Client: My target is a response regulator receiver domain-containing protein from Filimonas, possibly just one domain of it.

Target sequence: MIRKILLADDDGDDRLIFTEVFDLLGDSKATLSVVENGLEVISFLESITEDGHLPNLIILDHNMPKMNGKQALEYLKNTHRYKNINVIIYSTYNDASFIGECEKLGAASIVVKPSSYDEYVAMVQDFLKLS

Starting minibinder, 84 residues: QFSEEELEFIDYLDDLLDDYAENGDELSDEARRLVREFVRKFRLFRSLSRGGGRRGISSRTRRRYFRRFKRFFRQFLRRIRRNQ

Computed backbone of the complex, before any changes:
Amino acid sequence: MIRKILLADDDGDDRLIFTEVFDLLGDSKATLSVVENGLEVISFLESITEDGHLPNLIILDHNMPKMNGKQALEYLKNTHRYKNINVIIYSTYNDASFIGECEKLGAASIVVKPSSYDEYVAMVQDFLKLS
Amino acid sequence: QFSEEELEFIDYLDDLLDDYAENGDELSDEARRLVREFVRKFRLFRSLSRGGGRRGISSRTRRRYFRRFKRFFRQFLRRIRRNQ
């Protein structure tokens, strides 16, 4: 079974590193699609006609323009077609209130964005396991 | 792989981070977020300079990241100065 991962992140540096690490880990059983904000997540999902082709895992940066990660999470979990997709929020900083809010909205987990290459590899390996 | 100018830039960043580490609690909430974002990206930048070997990122991607990080740092300096 091919795991389908969608990354939403407006930060070009993080997208570049995420994509490179994903490719280097080289799992032929997984694919990555990348969008730049929460509205693009919705457009991407709406372009998919077959429910079996929906992502298994969506990774949302919180700090995005137009529609942030928490707003996108809320939309996904309130939409019947998408509510069962695993959603991870990954952010540069989280406090307990933000974590609690995302958990109440149905996030599978909240992850702090890596600050080193080795942490980035470990994070992407974990995402590949969960998807 | 770093030019002499790039090495001087790294030294400057190390000094800047030491200063913000000492004064971080006195910053506004917005300034603290900017510094935190910068520290993470700087640490990632440094870790990429040590990366390599069989399973490291490509030289092309590393160079793209380094150019982008330099641009980000210049923007960071302008933003932090406006908020200080």
């Amino acid at each position: 079974m091919i795991r389908k991962i969608l990354l939403a992140d407006d930060d070009g540096d993080d997208r570049l590193i995420f994509t490179e690490v994903f490719d280097l880990l080289g799992d032929s059983k997984a694919t990555l699609s990348v969008v730049e904000n929460g509205l693009e997540v919705i457009s991407f999902l709406e372009s998919i006609t077959e429910d079996g082709h929906l992502p298994n895992l969506i990774i949302l940066d919180h700090n995005m323009p137009k529609m942030n990660g928490k707003q996108a999470l809320e939309y996904l979990k309130n939409t019947h077609r998408y509510k069962n997709i695993n959603v991870i929020i990954y952010s540069t900083y989280n406090d307990a209130s933000f974590i609690g809010e995302c958990e109440k909205l149905g996030a599978a987990s909240i992850v702090v964005k890596p600050s080193s290459y080795d942490e980035y590899v470990a994070m992407v390996q974990d995402f590949l396991k969960l998807s | 792989q770093f030019s002499e100018e790039e090495l001087e830039f790294i030294d400057y960043l190390d000094d800047l981070l030491d200063d913000y580490a000492e004064n971080g609690d006195e910053l506004s909430d917005e300034a603290r977020r900017l510094v935190r974002e910068f520290v993470r990206k700087f640490r990632l930048f440094r870790s990429l300079s040590r990366g390599g070997g069989r399973r490291g990122i490509s030289s092309r991607t590393r160079r793209r990241y380094f150019r982008r990080f330099k641009r980000f740092f210049r923007q960071f300096l302008r933003r932090i100065r406006r908020n200080q």

How does it sit?

Consultant: Every structure and binding outcome here is computed, not measured. The binder uses its second and third helices. On the second, Arg40 and Lys41 form salt bridges with an acidic patch on the target, Asp11, Asp13 and Asp14, while Leu44 and Ser47 follow the target's stretch from Ser115 to Tyr117. On the third, Ile57, Thr61, Arg64, Tyr65 and Arg68 line the target helix bearing Asp13, Leu16, Ile17 and Glu20.

Client: What does Asp11Asn/Leu44Ile do?

Consultant: Predicted affinity rises, and this variant becomes the incumbent. Leu44 touches target Ser115, Ser116 and Tyr120, with a backbone hydrogen bond to Ser115; Ile44 keeps only the Ser115 packing. Binder Tyr65 gains target Leu16. The binder's residue 11, in the first helix, makes no lasting contact either way, though losing a negative charge may suit an acidic partner. Neither mutation can be credited alone.

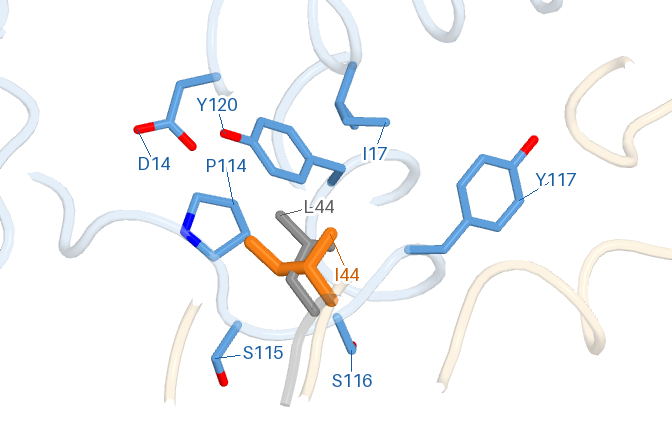
Leu44Ile near target Ser115, Ser116 and Tyr120, with the old side chain gray, the new one orange and target residues blue. Throughout, dashed lines are the polar contacts of just the one model drawn; the text counts only contacts that most of the models share.

Client: And Phe42Tyr/Thr61Ile?

Consultant: Computed binding is about level, so the incumbent stays. Position 42 is off the interface. Ile61 still rests against target Glu20 but gives up threonine's hydrogen bond to it and the contact with target Leu16, which suggests that bond is dispensable.

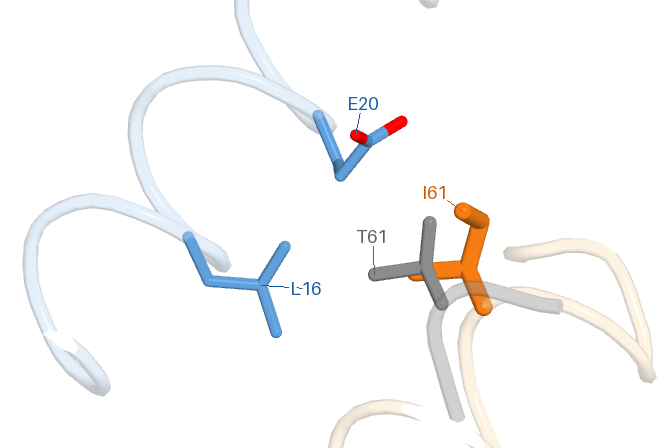
Thr61Ile beside target Leu16 and Glu20.

Client: What about Arg40Leu/Thr61Val?

Consultant: The modelled interface deteriorates sharply, leaving no reliable placement. Arg40 bridges to target Asp14, hydrogen-bonds to the Pro114 backbone and lies along Thr92, Lys113 and Ser115. Leucine can make neither polar link. Since position 61 tolerates isoleucine, a close relative of valine, losing arginine is the likelier cause.

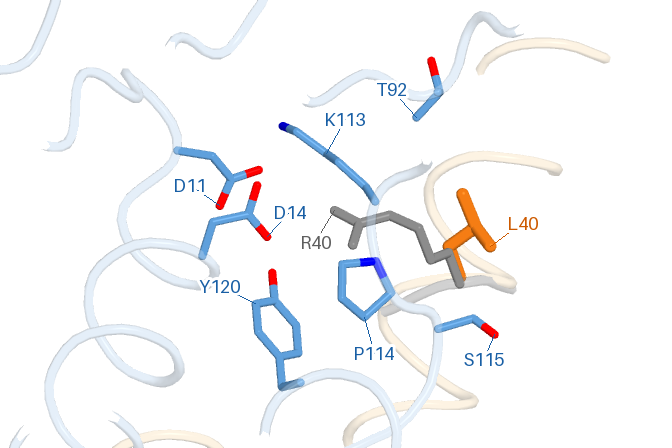
Arg40Leu among target Asp14, Thr92, Lys113, Pro114 and Ser115.

Client: How does Asn11Asp/Lys41Arg/Ile44Phe fare?

Consultant: It is predicted to bind far worse. Arg41 keeps the salt bridges to target Asp11 and Asp13, and Phe44 reaches beyond Ser115 to Ile17, Ser116, Tyr117 and Tyr120. But binder Arg40 loses its links to target Asp14, Lys113 and Pro114. Perhaps the bulky ring displaces it, although the restored charge at binder position 11 could also matter.

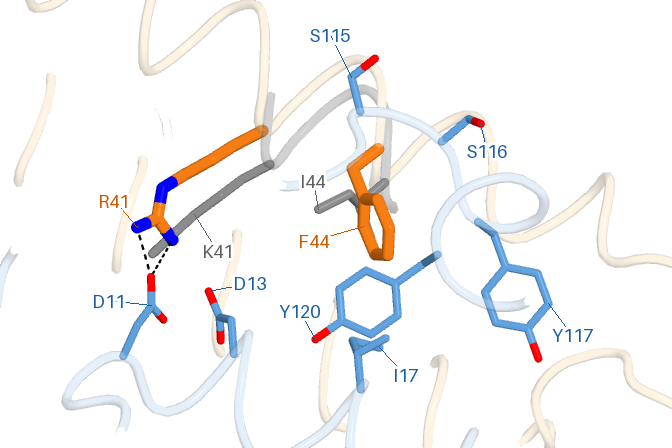
Ile44Phe and Lys41Arg with target Asp11, Asp13, Ile17, Ser115 and Tyr120.

Client: Take Ile44Thr/Ile57Met/Tyr65Phe.

Consultant: Computed binding drops steeply, and the model cannot settle on a pose. In the incumbent, Ile44 meets target Ser115, Ile57 meets Glu20 and Tyr117, and Tyr65 covers Asp13, Leu16 and Ile17. The variant makes position 44 smaller and polar, loosens the side chain at 57 and removes the hydroxyl at 65. Any of these could contribute.

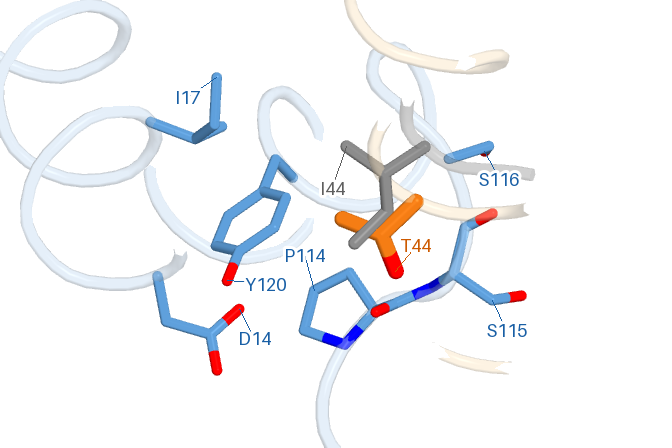
Ile44Thr near target Ile17, Ser115 and Tyr120, with the variant laid onto the earlier design's pose.

Client: And Ile44His/Ile57Ala?

Consultant: By the model it is much less likely to bind, again with no trustworthy pose. Histidine brings a polar ring to the site by target Ser115, and alanine is probably too short to replace Ile57 against target Glu20 and Tyr117. Aliphatic bulk seems useful at one or both positions.

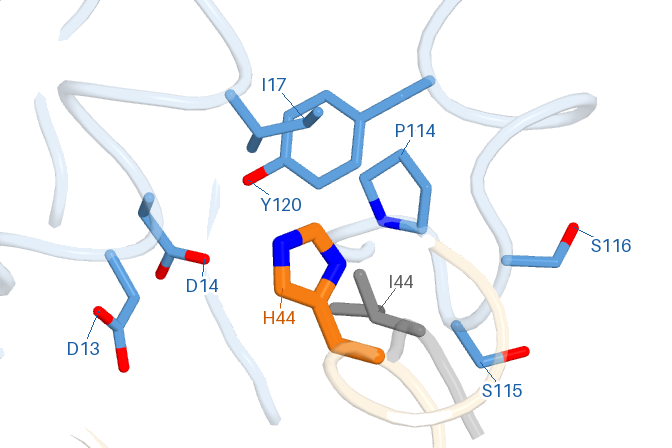
Ile44His near target Ile17, Ser115 and Tyr120.

Client: What happens with Ile57Val/Thr61Ile?

Consultant: Predicted affinity hardly moves, and neither mutation is kept. Val57 holds target Tyr117 but lets go of Glu20, while Ile61 touches Glu20 without a hydrogen bond. Binder Arg43 and the Ile44 backbone pick up contacts with target Ser115, possibly offsetting the losses.

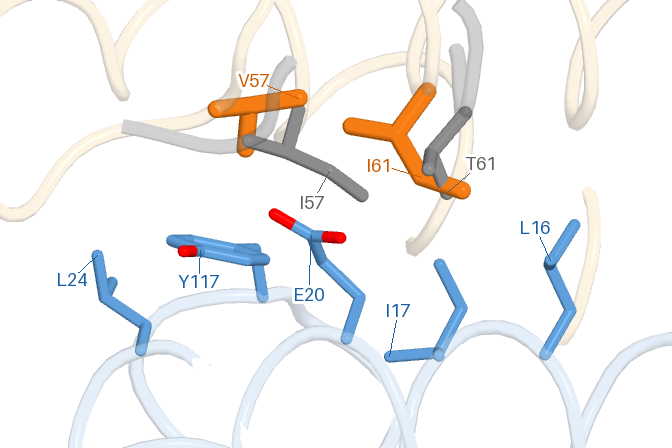
Thr61Ile and Ile57Val facing target Leu16, Glu20 and Tyr117.

Client: How about Lys41Asn/Thr61Asn?

Consultant: Predicted affinity falls a long way, and the binder docks differently. Asn41 hydrogen-bonds to the target's Tyr117 backbone, far from lysine's partners Asp11 and Asp13. Asn61 has no stable contact where threonine met target Leu16 and Glu20. The positive charge at 41 plausibly helps set the orientation.

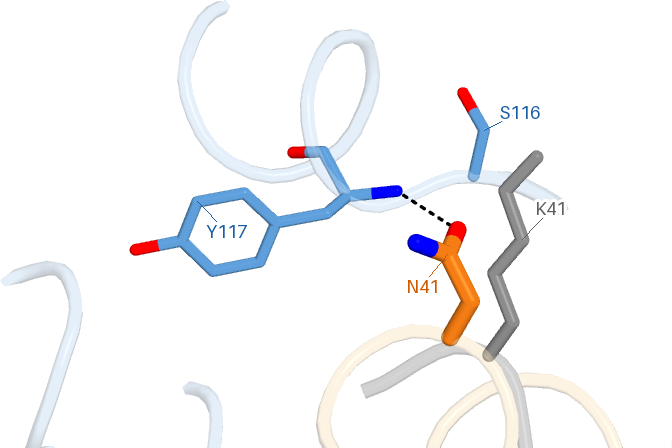
Lys41Asn near target Ser116 and Tyr117, with the old binder laid onto the new pose.

Client: What of Arg55Asn/Ile57Val?

Consultant: Computed binding is essentially unchanged, so the incumbent stands. Asn55, early in the third helix, keeps the backbone hydrogen bond to target Tyr117, which needs no arginine side chain, and adds contact with Leu24 and Val121. Val57 again retains target Tyr117 and loses Glu20.

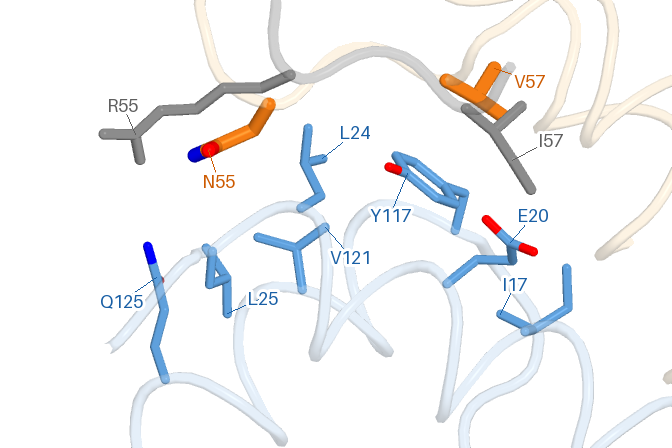
Arg55Asn and Ile57Val near target Glu20, Leu24, Tyr117 and Val121.

Client: And Arg40Val/Lys41Tyr/Arg43Val?

Consultant: The variant is predicted to bind much worse and has no dependable pose. Arg43 only grazes target Ser115, but Arg40 and Lys41 supply the second helix's salt bridges to target Asp11, Asp13 and Asp14. Neutral replacements presumably leave those carboxylates without partners.

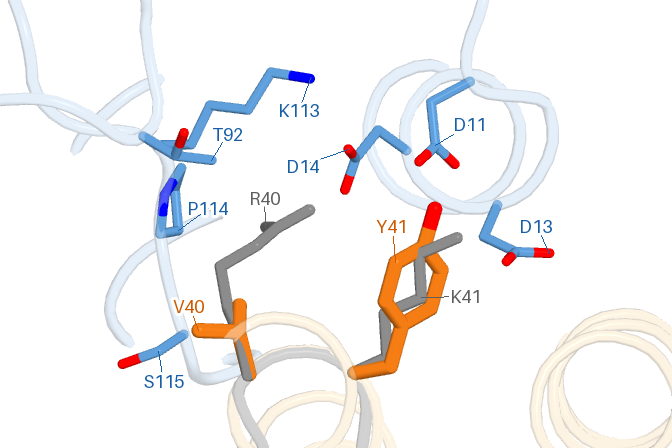
Arg40Val and Lys41Tyr by target Asp11, Asp13 and Asp14, with the variant laid onto the earlier design's pose.

Client: What does Arg40Gln/Lys41Val give?

Consultant: Computed binding plunges, and the placement is again uncertain. Glutamine can donate hydrogen bonds but lacks arginine's charge for target Asp14, and valine offers nothing to target Asp11 or Asp13. With Arg43 intact here, the evidence points to the pair at 40 and 41.

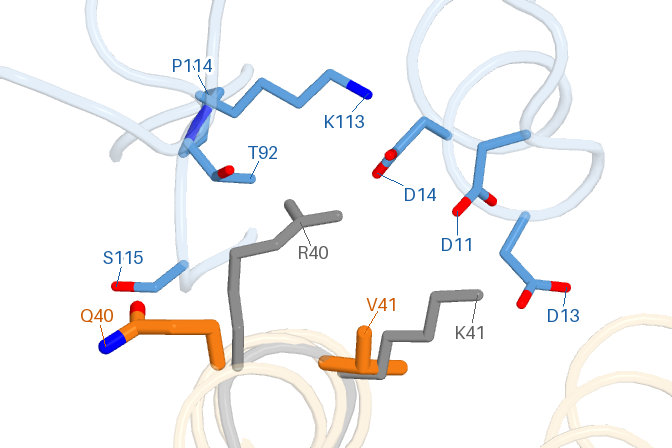
Arg40Gln and Lys41Val by target Asp11, Asp13 and Asp14, with the variant laid onto the earlier design's pose.

Client: How does Ser47Gly/Leu48Val do?

Consultant: The modelled interface deteriorates, though less drastically. Ser47 touches target Ser116 and hydrogen-bonds to the Tyr117 backbone, whereas glycine merely brushes Tyr117. Val48 keeps leucine's partners, target Ile17 and Tyr117, and binder Ile44 gains Ser116 and Tyr120. The missing hydrogen bond is a likely cost, and both replacements are poorer helix formers.

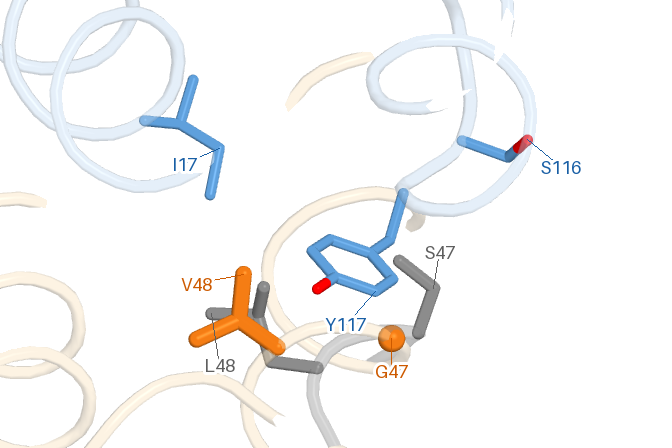
Leu48Val and Ser47Gly beside target Ile17, Ser116 and Tyr117.

Client: And Asp15Gly/Phe72Thr?

Consultant: Computed binding goes up, making this the incumbent. Phe72, on the third helix, has no lasting target contact, but threonine's hydroxyl hydrogen-bonds to target Asp13. Binder Arg68 adds a hydrogen bond to the target's Gly12 backbone, and binder Glu37 no longer sits close to the like-charged target Asp11. Position 15 is off the interface, yet shedding its negative charge may also help.

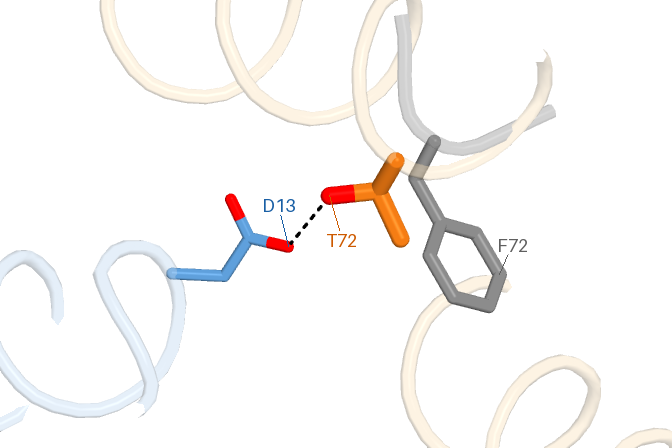
Phe72Thr next to target Asp13.

Client: What about Ser58Val/Thr61Ile/Arg64Lys?

Consultant: The modelled interface improves, and the variant takes over as incumbent. Val58 lies against target Tyr117, where serine has no steady contact in the preceding design. Ile61 drops the hydrogen bond to target Glu20, but Lys64 forms a salt bridge with it while keeping arginine's contact with Leu16. Binder Ile57 shifts from target Tyr117 to Leu24, Arg55 loses its bond to Tyr117, and Glu37 returns near target Asp11. Earlier Thr61Ile variants were neutral, so the gain probably involves 58, 64 or the combination.

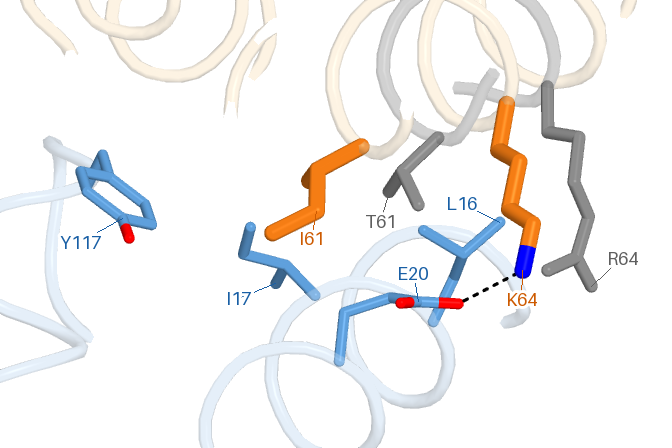
Thr61Ile and Arg64Lys with target Leu16, Ile17, Glu20 and Tyr117.

Client: How does Lys64Asn/Tyr65His turn out?

Consultant: Predicted affinity falls sharply. Short, neutral Asn64 scarcely reaches target Glu20, giving up the salt bridge and the Leu16 contact. His65 keeps target Ile17 and hydrogen-bonds to Glu20, but leaves Asp13 and Leu16. Binder Ile57 and Val58 also lose their hold, suggesting that the third helix loosens.

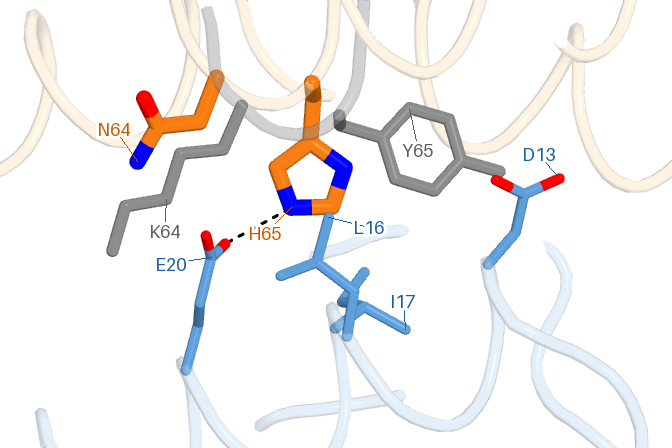
Tyr65His and Lys64Asn facing target Asp13, Leu16, Ile17 and Glu20.

Client: And Gly52Ser/Leu77Lys?

Consultant: It is predicted to bind about as well, and is not adopted. Ser52, in the loop between the binding helices, makes hydrogen bonds to target Asp118 that glycine lacks, while position 77 stays clear of the target. Exposed hydrogen bonds compete with water, which may explain the lack of gain.

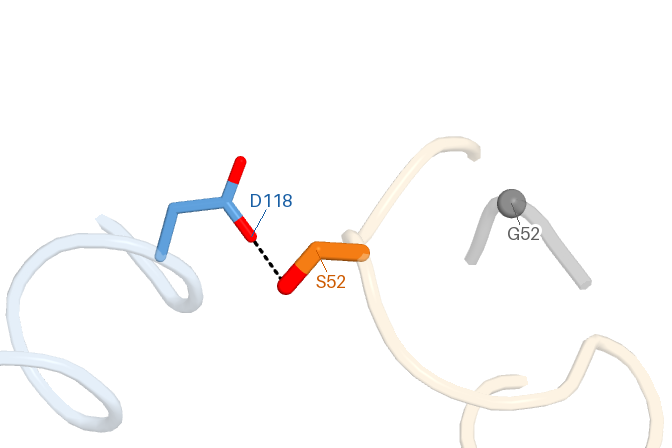
Gly52Ser near target Asp118, with the old binder laid onto the new pose.

Client: What does Ser59Ala/Gln75Arg do?

Consultant: Computed binding holds steady, and the incumbent remains. Neither third-helix position engages the target before or after. Binder Glu37 moves away from target Asp11 without evident benefit.

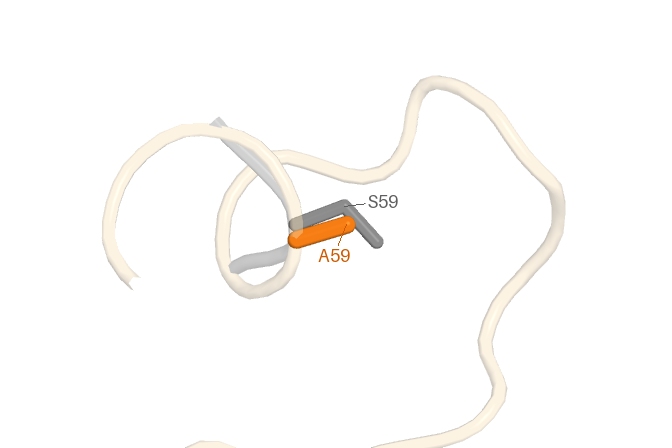
Ser59Ala, with no target residue close enough to be drawn.

Client: Which design comes out best overall?

Consultant: The one carrying Asp11Asn/Asp15Gly/Leu44Ile/Ser58Val/Thr61Ile/Arg64Lys/Phe72Thr. It is predicted to bind far better than the start, with a confidently modelled interface.

Final sequence: QFSEEELEFINYLDGLLDDYAENGDELSDEARRLVREFVRKFRIFRSLSRGGGRRGIVSRIRRKYFRRFKRTFRQFLRRIRRNQ

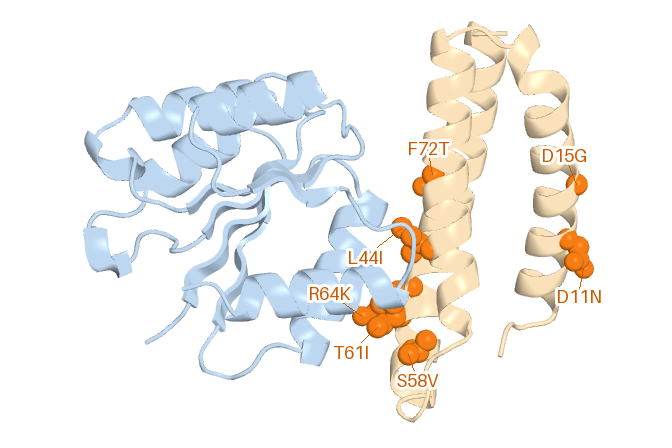
The whole final complex, with the target pale blue, the binder pale orange and side chains that differ from the start as orange spheres.

Client: So what does this target want from a binder?

Consultant: The predictions favor long, positive side chains facing its acids: Arg40 at target Asp14 and the Pro114 backbone, Lys41 at Asp11 and Asp13, Arg68 at Asp13, and Lys64 at Glu20. Between these, they favor a medium aliphatic residue at binder position 44 by target Ser115, and Tyr65 across target Asp13, Leu16 and Ile17. In the best design, nonpolar Leu48 and Val58 meet target Tyr117, and Ile57 meets Leu24. Small hydroxyl residues suit binder positions 47 and 72, bonding to the target's Tyr117 backbone and Asp13. Position 61 accepts threonine or isoleucine.

Above all, the predictions argue against neutralizing binder positions 40 and 41. Rings or polar residues at 44, shortening 47 and 48 together, and replacing Lys64 and Tyr65 with smaller polar residues also look unfavorable, though all come from combined mutations. Extra contacts alone do not raise predicted affinity, especially if the salt bridges to the acidic patch are disturbed.